A binder at this site on the BolA family transcriptional regulator from Gammaproteobacteria had to cover exposed hydrophobic side chains while accommodating the charged residues, histidines and backbone groups among them. All structures and binding outcomes described here were computed, and none was measured.

Target sequence: MALMSTERIAMIRERLNRAFAPDALEIIDESAKHAGHASAGGAGHFVVEIVSAAFADKNSIQRHRMIFAALDDIMHSEIHALSIKASTPGETGT

Starting minibinder, 86 residues: NLSDSERRRLVAELIRHILKFVGEPNEEIVREFAELAVTDPEELERKMSELMRRLAEPYPNDAALQAYYYFEQGDLKRAIDRLENA

Modelled complex:
Amino acid sequence: MALMSTERIAMIRERLNRAFAPDALEIIDESAKHAGHASAGGAGHFVVEIVSAAFADKNSIQRHRMIFAALDDIMHSEIHALSIKASTPGETGT
Amino acid sequence: NLSDSERRRLVAELIRHILKFVGEPNEEIVREFAELAVTDPEELERKMSELMRRLAEPYPNDAALQAYYYFEQGDLKRAIDRLENA
Repeated sequence: MALMSTERIAMIRERLNRAFAPDALEIIDESAKHAGHASAGGAGHFVVEIVSAAFADKNSIQRHRMIFAALDDIMHSEIHALSIKASTPGETGT
Repeated sequence: NLSDSERRRLVAELIRHILKFVGEPNEEIVREFAELAVTDPEELERKMSELMRRLAEPYPNDAALQAYYYFEQGDLKRAIDRLENA
């Protein structure tokens, strides 16, 4: 049985908080926009906006890999699609 | 997990989706990567990494990078699925 949206968001938030200690973290469950897809039976679409100094000197590929690694144990069960906007405080505060 | 013929087919499909997604279809590259999937998986990984660097740096793409993540884990079917539904 699929987890509730709030439970999935909490799982993502906990892992990203632990890995990156972000200055800002917003997680949006967009699964309803994709209801009816083959994966609708449990996996969802999430948009993540995250601001962390941990991304300093990392390009987009490296930042995505870091986030996927932090979520590795749920990437095959709770997440179908992940949209990521990862930045540093300097990038958001200029 | 996969037979050689299935691995060749799935890698061809994955590369074709990636190249089509970025507007650069190229069946010679598709065939090359598909053969490496069977004959030299370490070289396939190296060439995939270089392809993703070239394609992702100027145009970050969540679906392609997530598909690449699944590719690195050996889950070719999920990599393809991520791109088909992008």

The starting binder engaged mainly through helix 4. Its Leu65, Gln66 and Tyr69 covered a surface formed by target Ile61, His64, Phe68 and Met75, with polar contacts around them. Helices 3 and 5 touched the flanks. Each variant was made from, and compared with, the best design so far, called the working design.

A56G/Q66R/Y70W ranked far worse, and no reliable pose was obtained. Binder Ala56 in helix 3 had touched target Ile61, while Gln66 and Tyr70 in helix 4 had hydrogen-bonded to the target backbone. Arginine may have been poorly suited beside target Phe68 and Met75, but the swaps could not be judged separately.

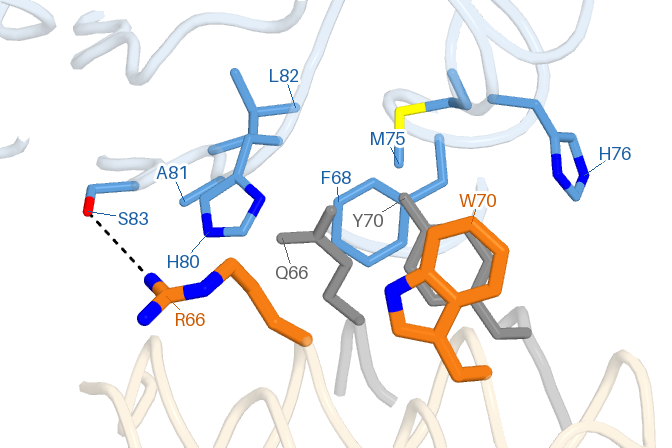
Q66R and Y70W near target Phe68, Met75 and His76, with old side chains gray, new ones orange and target residues blue. Here and below, any dashes link polar atoms that lie close in one sampled model; the text goes by what most predictions agree on, which may be fewer bonds.

D62P/Q66D/Y70W was predicted to be severely damaging and gave no dependable complex. Binder Asp62 in helix 4 had hydrogen-bonded to target His64 and the Ile84 backbone. A proline side chain cannot make such bonds, and aspartate at binder position 66 would bring charge to a hydrophobic patch, so either could have contributed.

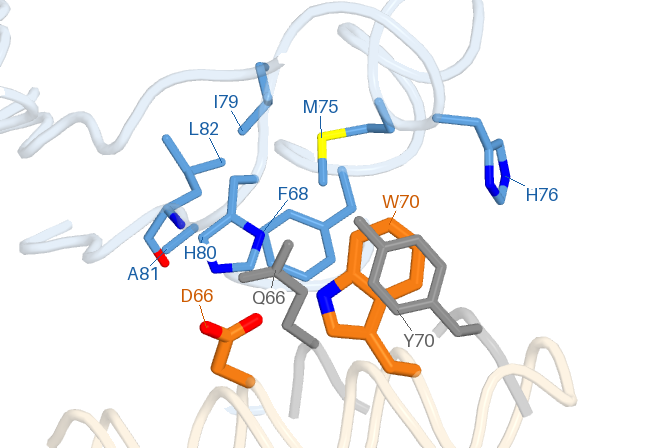
Q66D and Y70W near target Phe68, Met75, His76 and Leu82.

Y69H was computed to be unfavorable. Binder Tyr69 had lain against target Phe68 and Met75 and hydrogen-bonded to Asp72. Histidine retained only the Phe68 contact, probably because the smaller side chain lacked the reach to serve both the hydrophobic patch and the carboxylate.

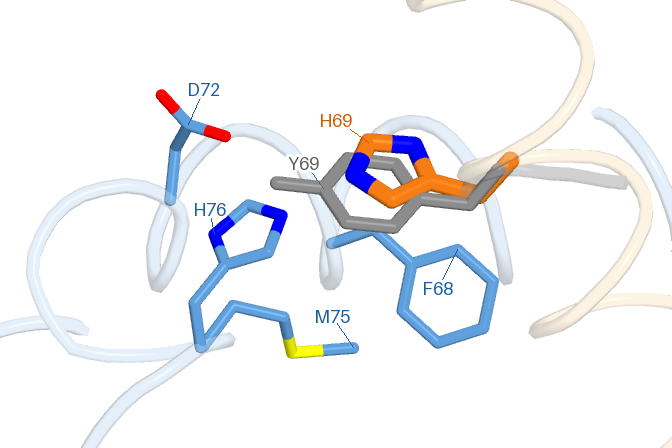
Y69H beside target Phe68, Asp72 and Met75.

With D62N/R82M/N85R, predicted binding was greatly reduced. Binder Asn62 kept the aspartate's contacts, and Met82 in helix 5 still touched target Ala81. Arg85, in the binder's terminal loop, settled against target His80, while binder Pro60 lost target Ser60. These modest changes did not explain so large a decline.

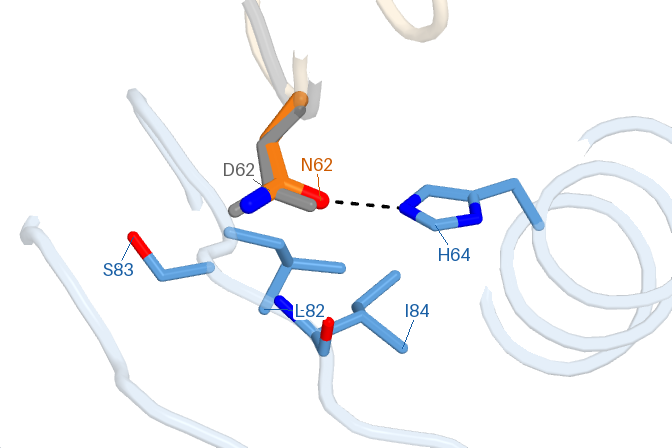
D62N beside target His64, Ser83 and Ile84.

Q66M was predicted to be advantageous and became the working design. Binder Met66 gave up glutamine's hydrogen bonds to the backbone of target His80 and Leu82, but extended its packing from Phe68 and Met75 to Ala81 and Leu82. Binder Arg78 and Arg82 gained hydrogen bonds to target His76 and the His80 backbone, respectively, although binder Tyr70 lost its backbone bond. Broader nonpolar contact and the new bonds plausibly outweighed the losses.

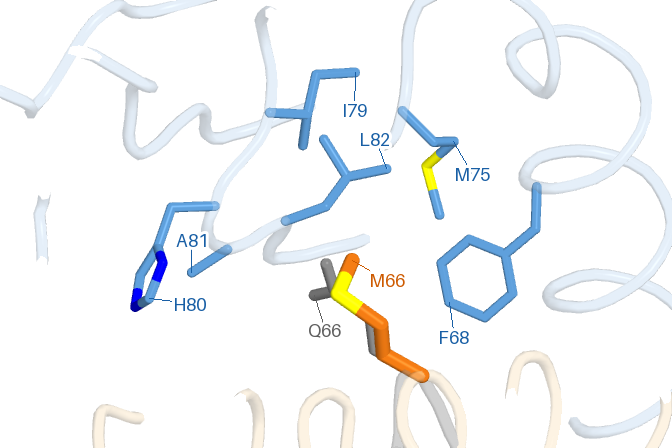
Q66M among target Phe68, Met75, Ala81 and Leu82.

D62S ranked worse. Like aspartate, serine hydrogen-bonded to target His64 and the Ile84 backbone and touched Ser83. The contacts therefore offered no explanation, although the carboxylate's charge or geometry may have mattered.

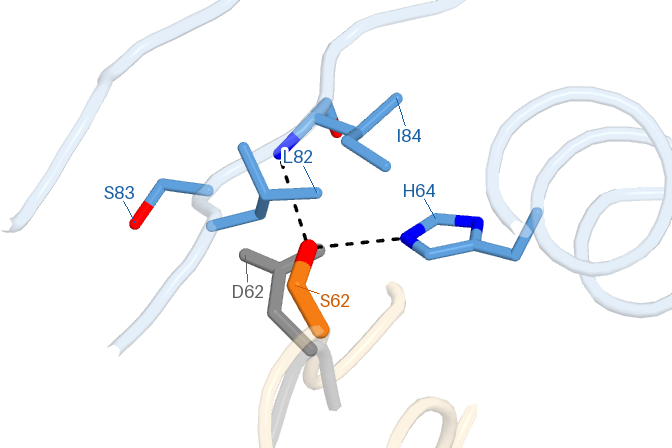
D62S beside target His64, Ser83 and Ile84.

Y70W on its own was predicted to be harmful. Tryptophan rested on target Met75 and His76 just as tyrosine had, but binder Met66 lost target Leu82, and binder Arg82 shifted from target His80 to Ala81. The larger ring apparently disturbed its neighbors without finding new partners.

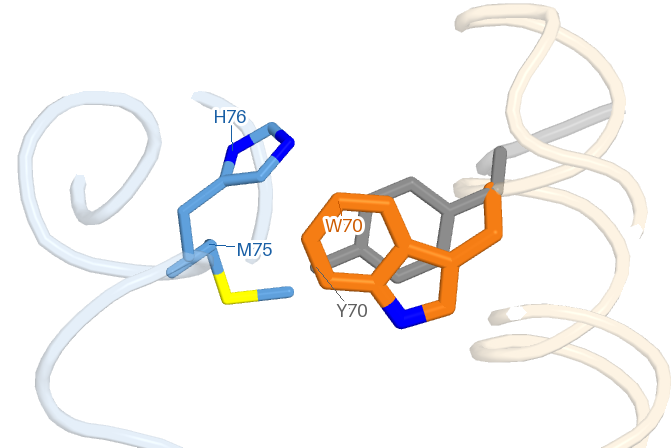
Y70W against target Met75 and His76.

Y69V was computed to be strongly unfavorable, and the binder could not be placed reliably. Valine is short, favors helices poorly and has no hydroxyl, so it presumably could not reproduce tyrosine's coverage of target Phe68 and Met75 or its bond to Asp72.

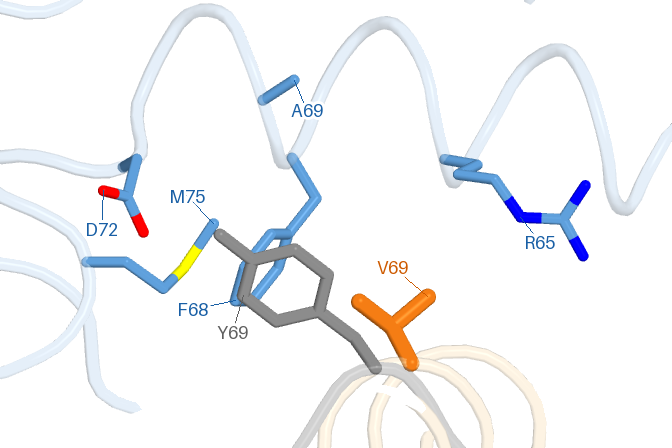
Y69V near target Phe68, Asp72 and Met75.

R53G left predicted binding essentially unchanged and was not carried forward. Binder Arg53 in helix 3 had leaned on target Ile61, which glycine only grazed. That flanking contact appeared to contribute little.

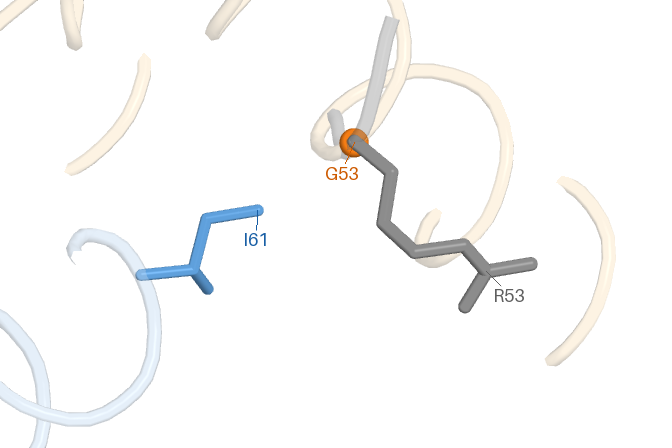
R53G beside target Ile61.

Y69D was predicted to be very harmful, leaving the binding mode unresolved. The swap removed the ring that had covered target Phe68 and Met75. In the earlier pose it would also have put a negative charge near target Asp72, a likely source of repulsion.

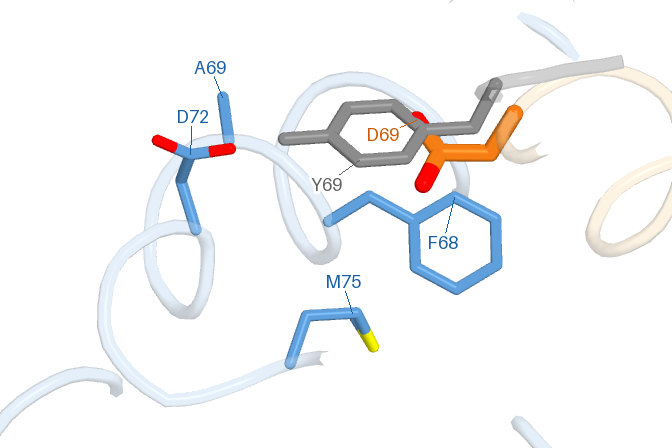
Y69D near target Phe68, Asp72 and Met75.

Q73E ranked far worse. Binder Gln73 in helix 4 had hydrogen-bonded to target Asp72, whereas glutamate set a like charge beside it. Glutamate did bond to target His76, but binder Arg78 lost its own bond to that residue. Because the two side chains are similar in size, electrostatic repulsion was the likeliest cause.

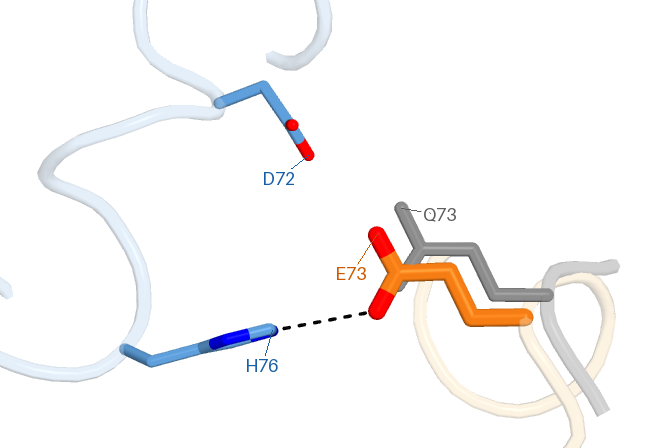
Q73E beside target Asp72 and His76.

With L65F/M66Q/I80V, predicted binding was improved, and all three swaps entered the working design. Binder Phe65 kept leucine's contacts with target Ile61 and His64 and also reached Ser60. Binder Met52 and Tyr68 closed on target Ile61, while binder Arg53 and Pro60 lost their contacts. The restored Gln66 again bonded to the backbone of target His80 and Leu82, and binder Tyr70 regained its bond to the target Met75 backbone. Binder position 80, in helix 5, made no persistent target contact before or after. Better packing around the new ring was a plausible explanation, but no variant isolated it.

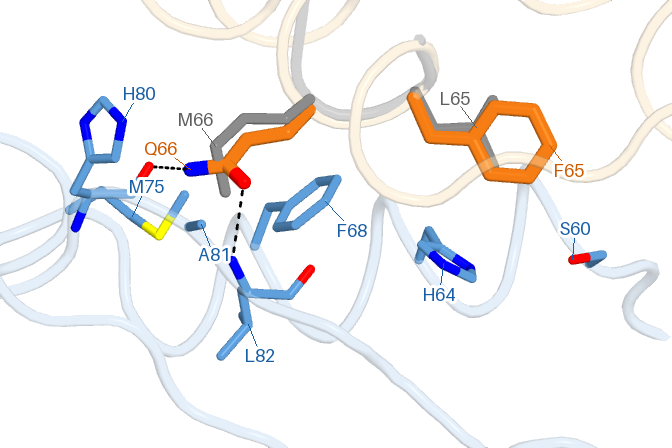
L65F and M66Q near target Ser60, His64, Phe68 and Leu82.

Y69V, repeated in this background, was predicted to be severely damaging and again yielded no trustworthy pose. Binder Tyr69 had still contacted target Phe68 and bonded to Asp72, and the neighboring changes evidently did not compensate for its removal.

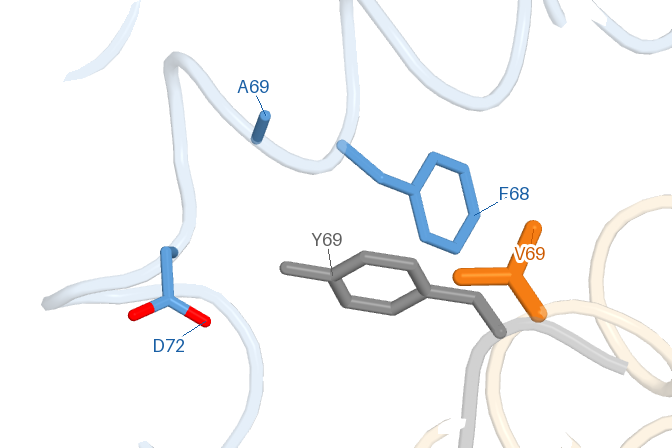
Y69V near target Phe68, Ala69 and Asp72.

E72Y was computed to be highly unfavorable, with no reliable complex. Binder Glu72 in helix 4 had formed a salt bridge with target Arg65. Neutral tyrosine could not preserve that charge pair, and its bulk may have added to the cost.

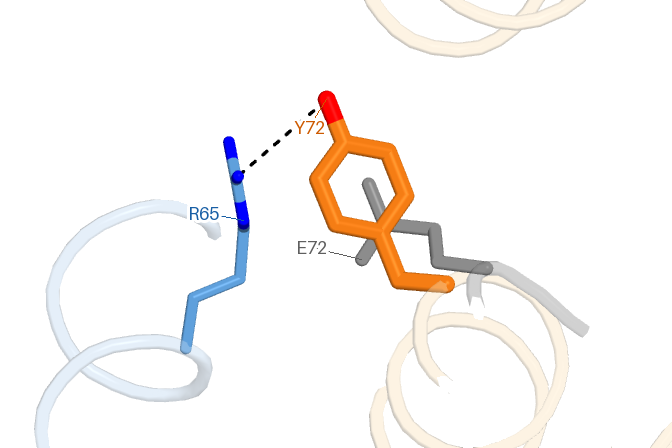
E72Y beside target Arg65.

D62I/E72Q/R82K sharply reduced predicted binding and left the pose uncertain. The swaps removed the carboxylates that had engaged target His64, Ile84 and Arg65, and replaced the arginine resting on target Ala81. Loss of the polar contacts was a reasonable suspect, though no single swap could be blamed.

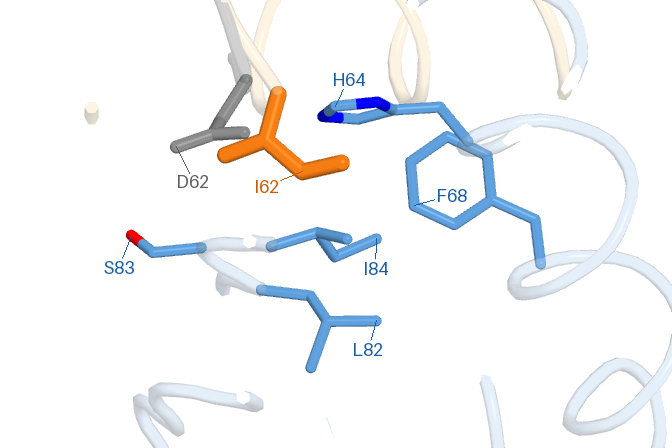
D62I near target His64, Ser83 and Ile84, with the variant laid onto the earlier design's pose.

R78Y ranked much worse. In helix 5, tyrosine still touched target His76 but lacked arginine's hydrogen bond to its backbone. Binder Gln66, Tyr70 and Gln73 also lost bonds to target Leu82, Met75 and Asp72, respectively, suggesting that the arginine helped hold a wider polar network in place.

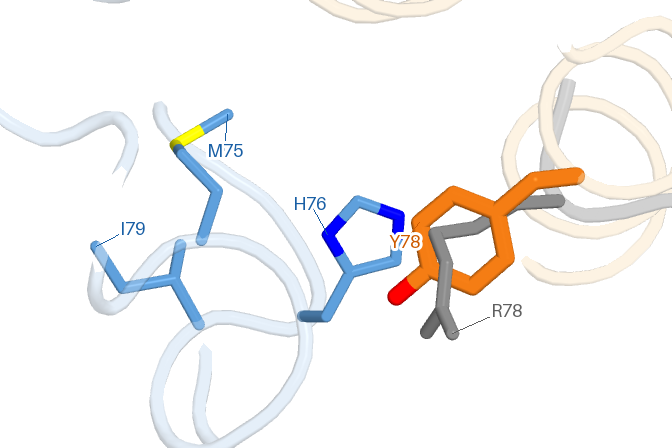
R78Y near target Met75, His76 and Ile79.

Q66E/Y68F/R82F was predicted to be strongly damaging, and no credible pose emerged. Unlike glutamine, charged glutamate cannot donate hydrogen bonds to the target backbone, and it would lie against target Phe68 and Met75. Binder Tyr68 and Arg82 had touched target Ile61 and Ala81, so their replacement may also have contributed.

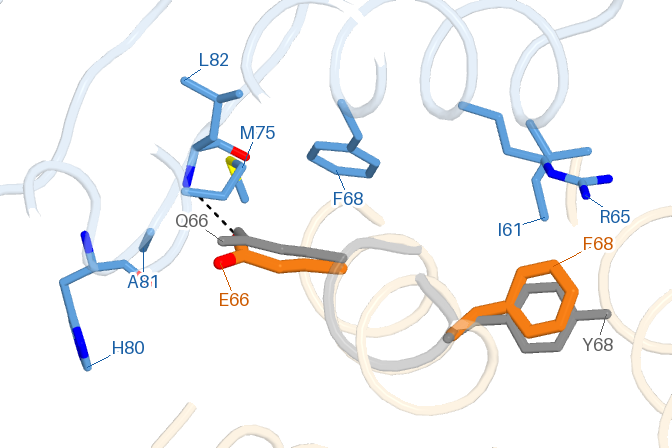
Q66E and Y68F near target Ile61, Phe68, Met75 and Leu82.

The best design overall came from the L65F/M66Q/I80V variant. Because binder position 66 had returned to glutamine, it differed from the start only by L65F/I80V. It ranked far better than the start, and its interface was predicted with confidence.

Final sequence: NLSDSERRRLVAELIRHILKFVGEPNEEIVREFAELAVTDPEELERKMSELMRRLAEPYPNDAAFQAYYYFEQGDLKRAVDRLENA

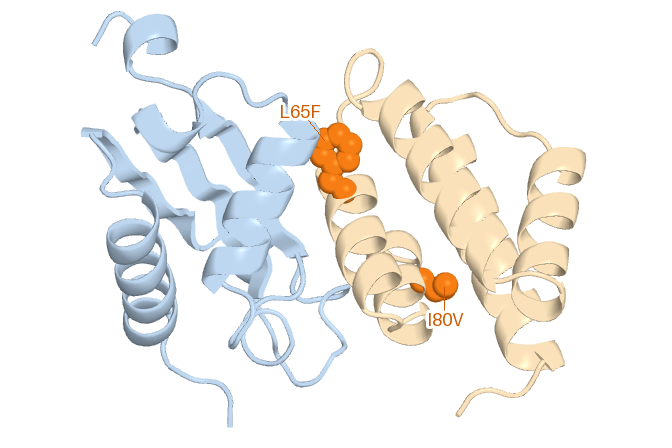
The final complex, with the target pale blue, the binder pale orange and side chains that differ from the start as orange spheres.

Taken together, the predictions favored a binder helix with an aromatic center and well-matched polar edges. Binder position 69 called for tyrosine, which paired a ring on target Phe68 with a hydroxyl for Asp72. Phenylalanine at binder position 65 covered target Ser60, Ile61 and His64 in the best design, although its benefit was seen only in combination. Binder position 66 accepted uncharged side chains of similar length, either methionine for packing or glutamine for backbone hydrogen bonds.

Around that center, the predictions favored binder Asp62 at target His64 and Ile84, binder Glu72 opposite target Arg65, neutral binder Gln73 beside target Asp72, and binder Tyr70 and Arg78 on the target's Met75–His76 loop. The side chain at binder position 53 appeared dispensable. The predictions argued against smaller residues at binder position 69, acidic groups near target Asp72, serine at binder position 62, tryptophan at 70 and tyrosine at 72 or 78. Charge at binder position 66 also appeared best avoided, though it was tested only alongside other swaps.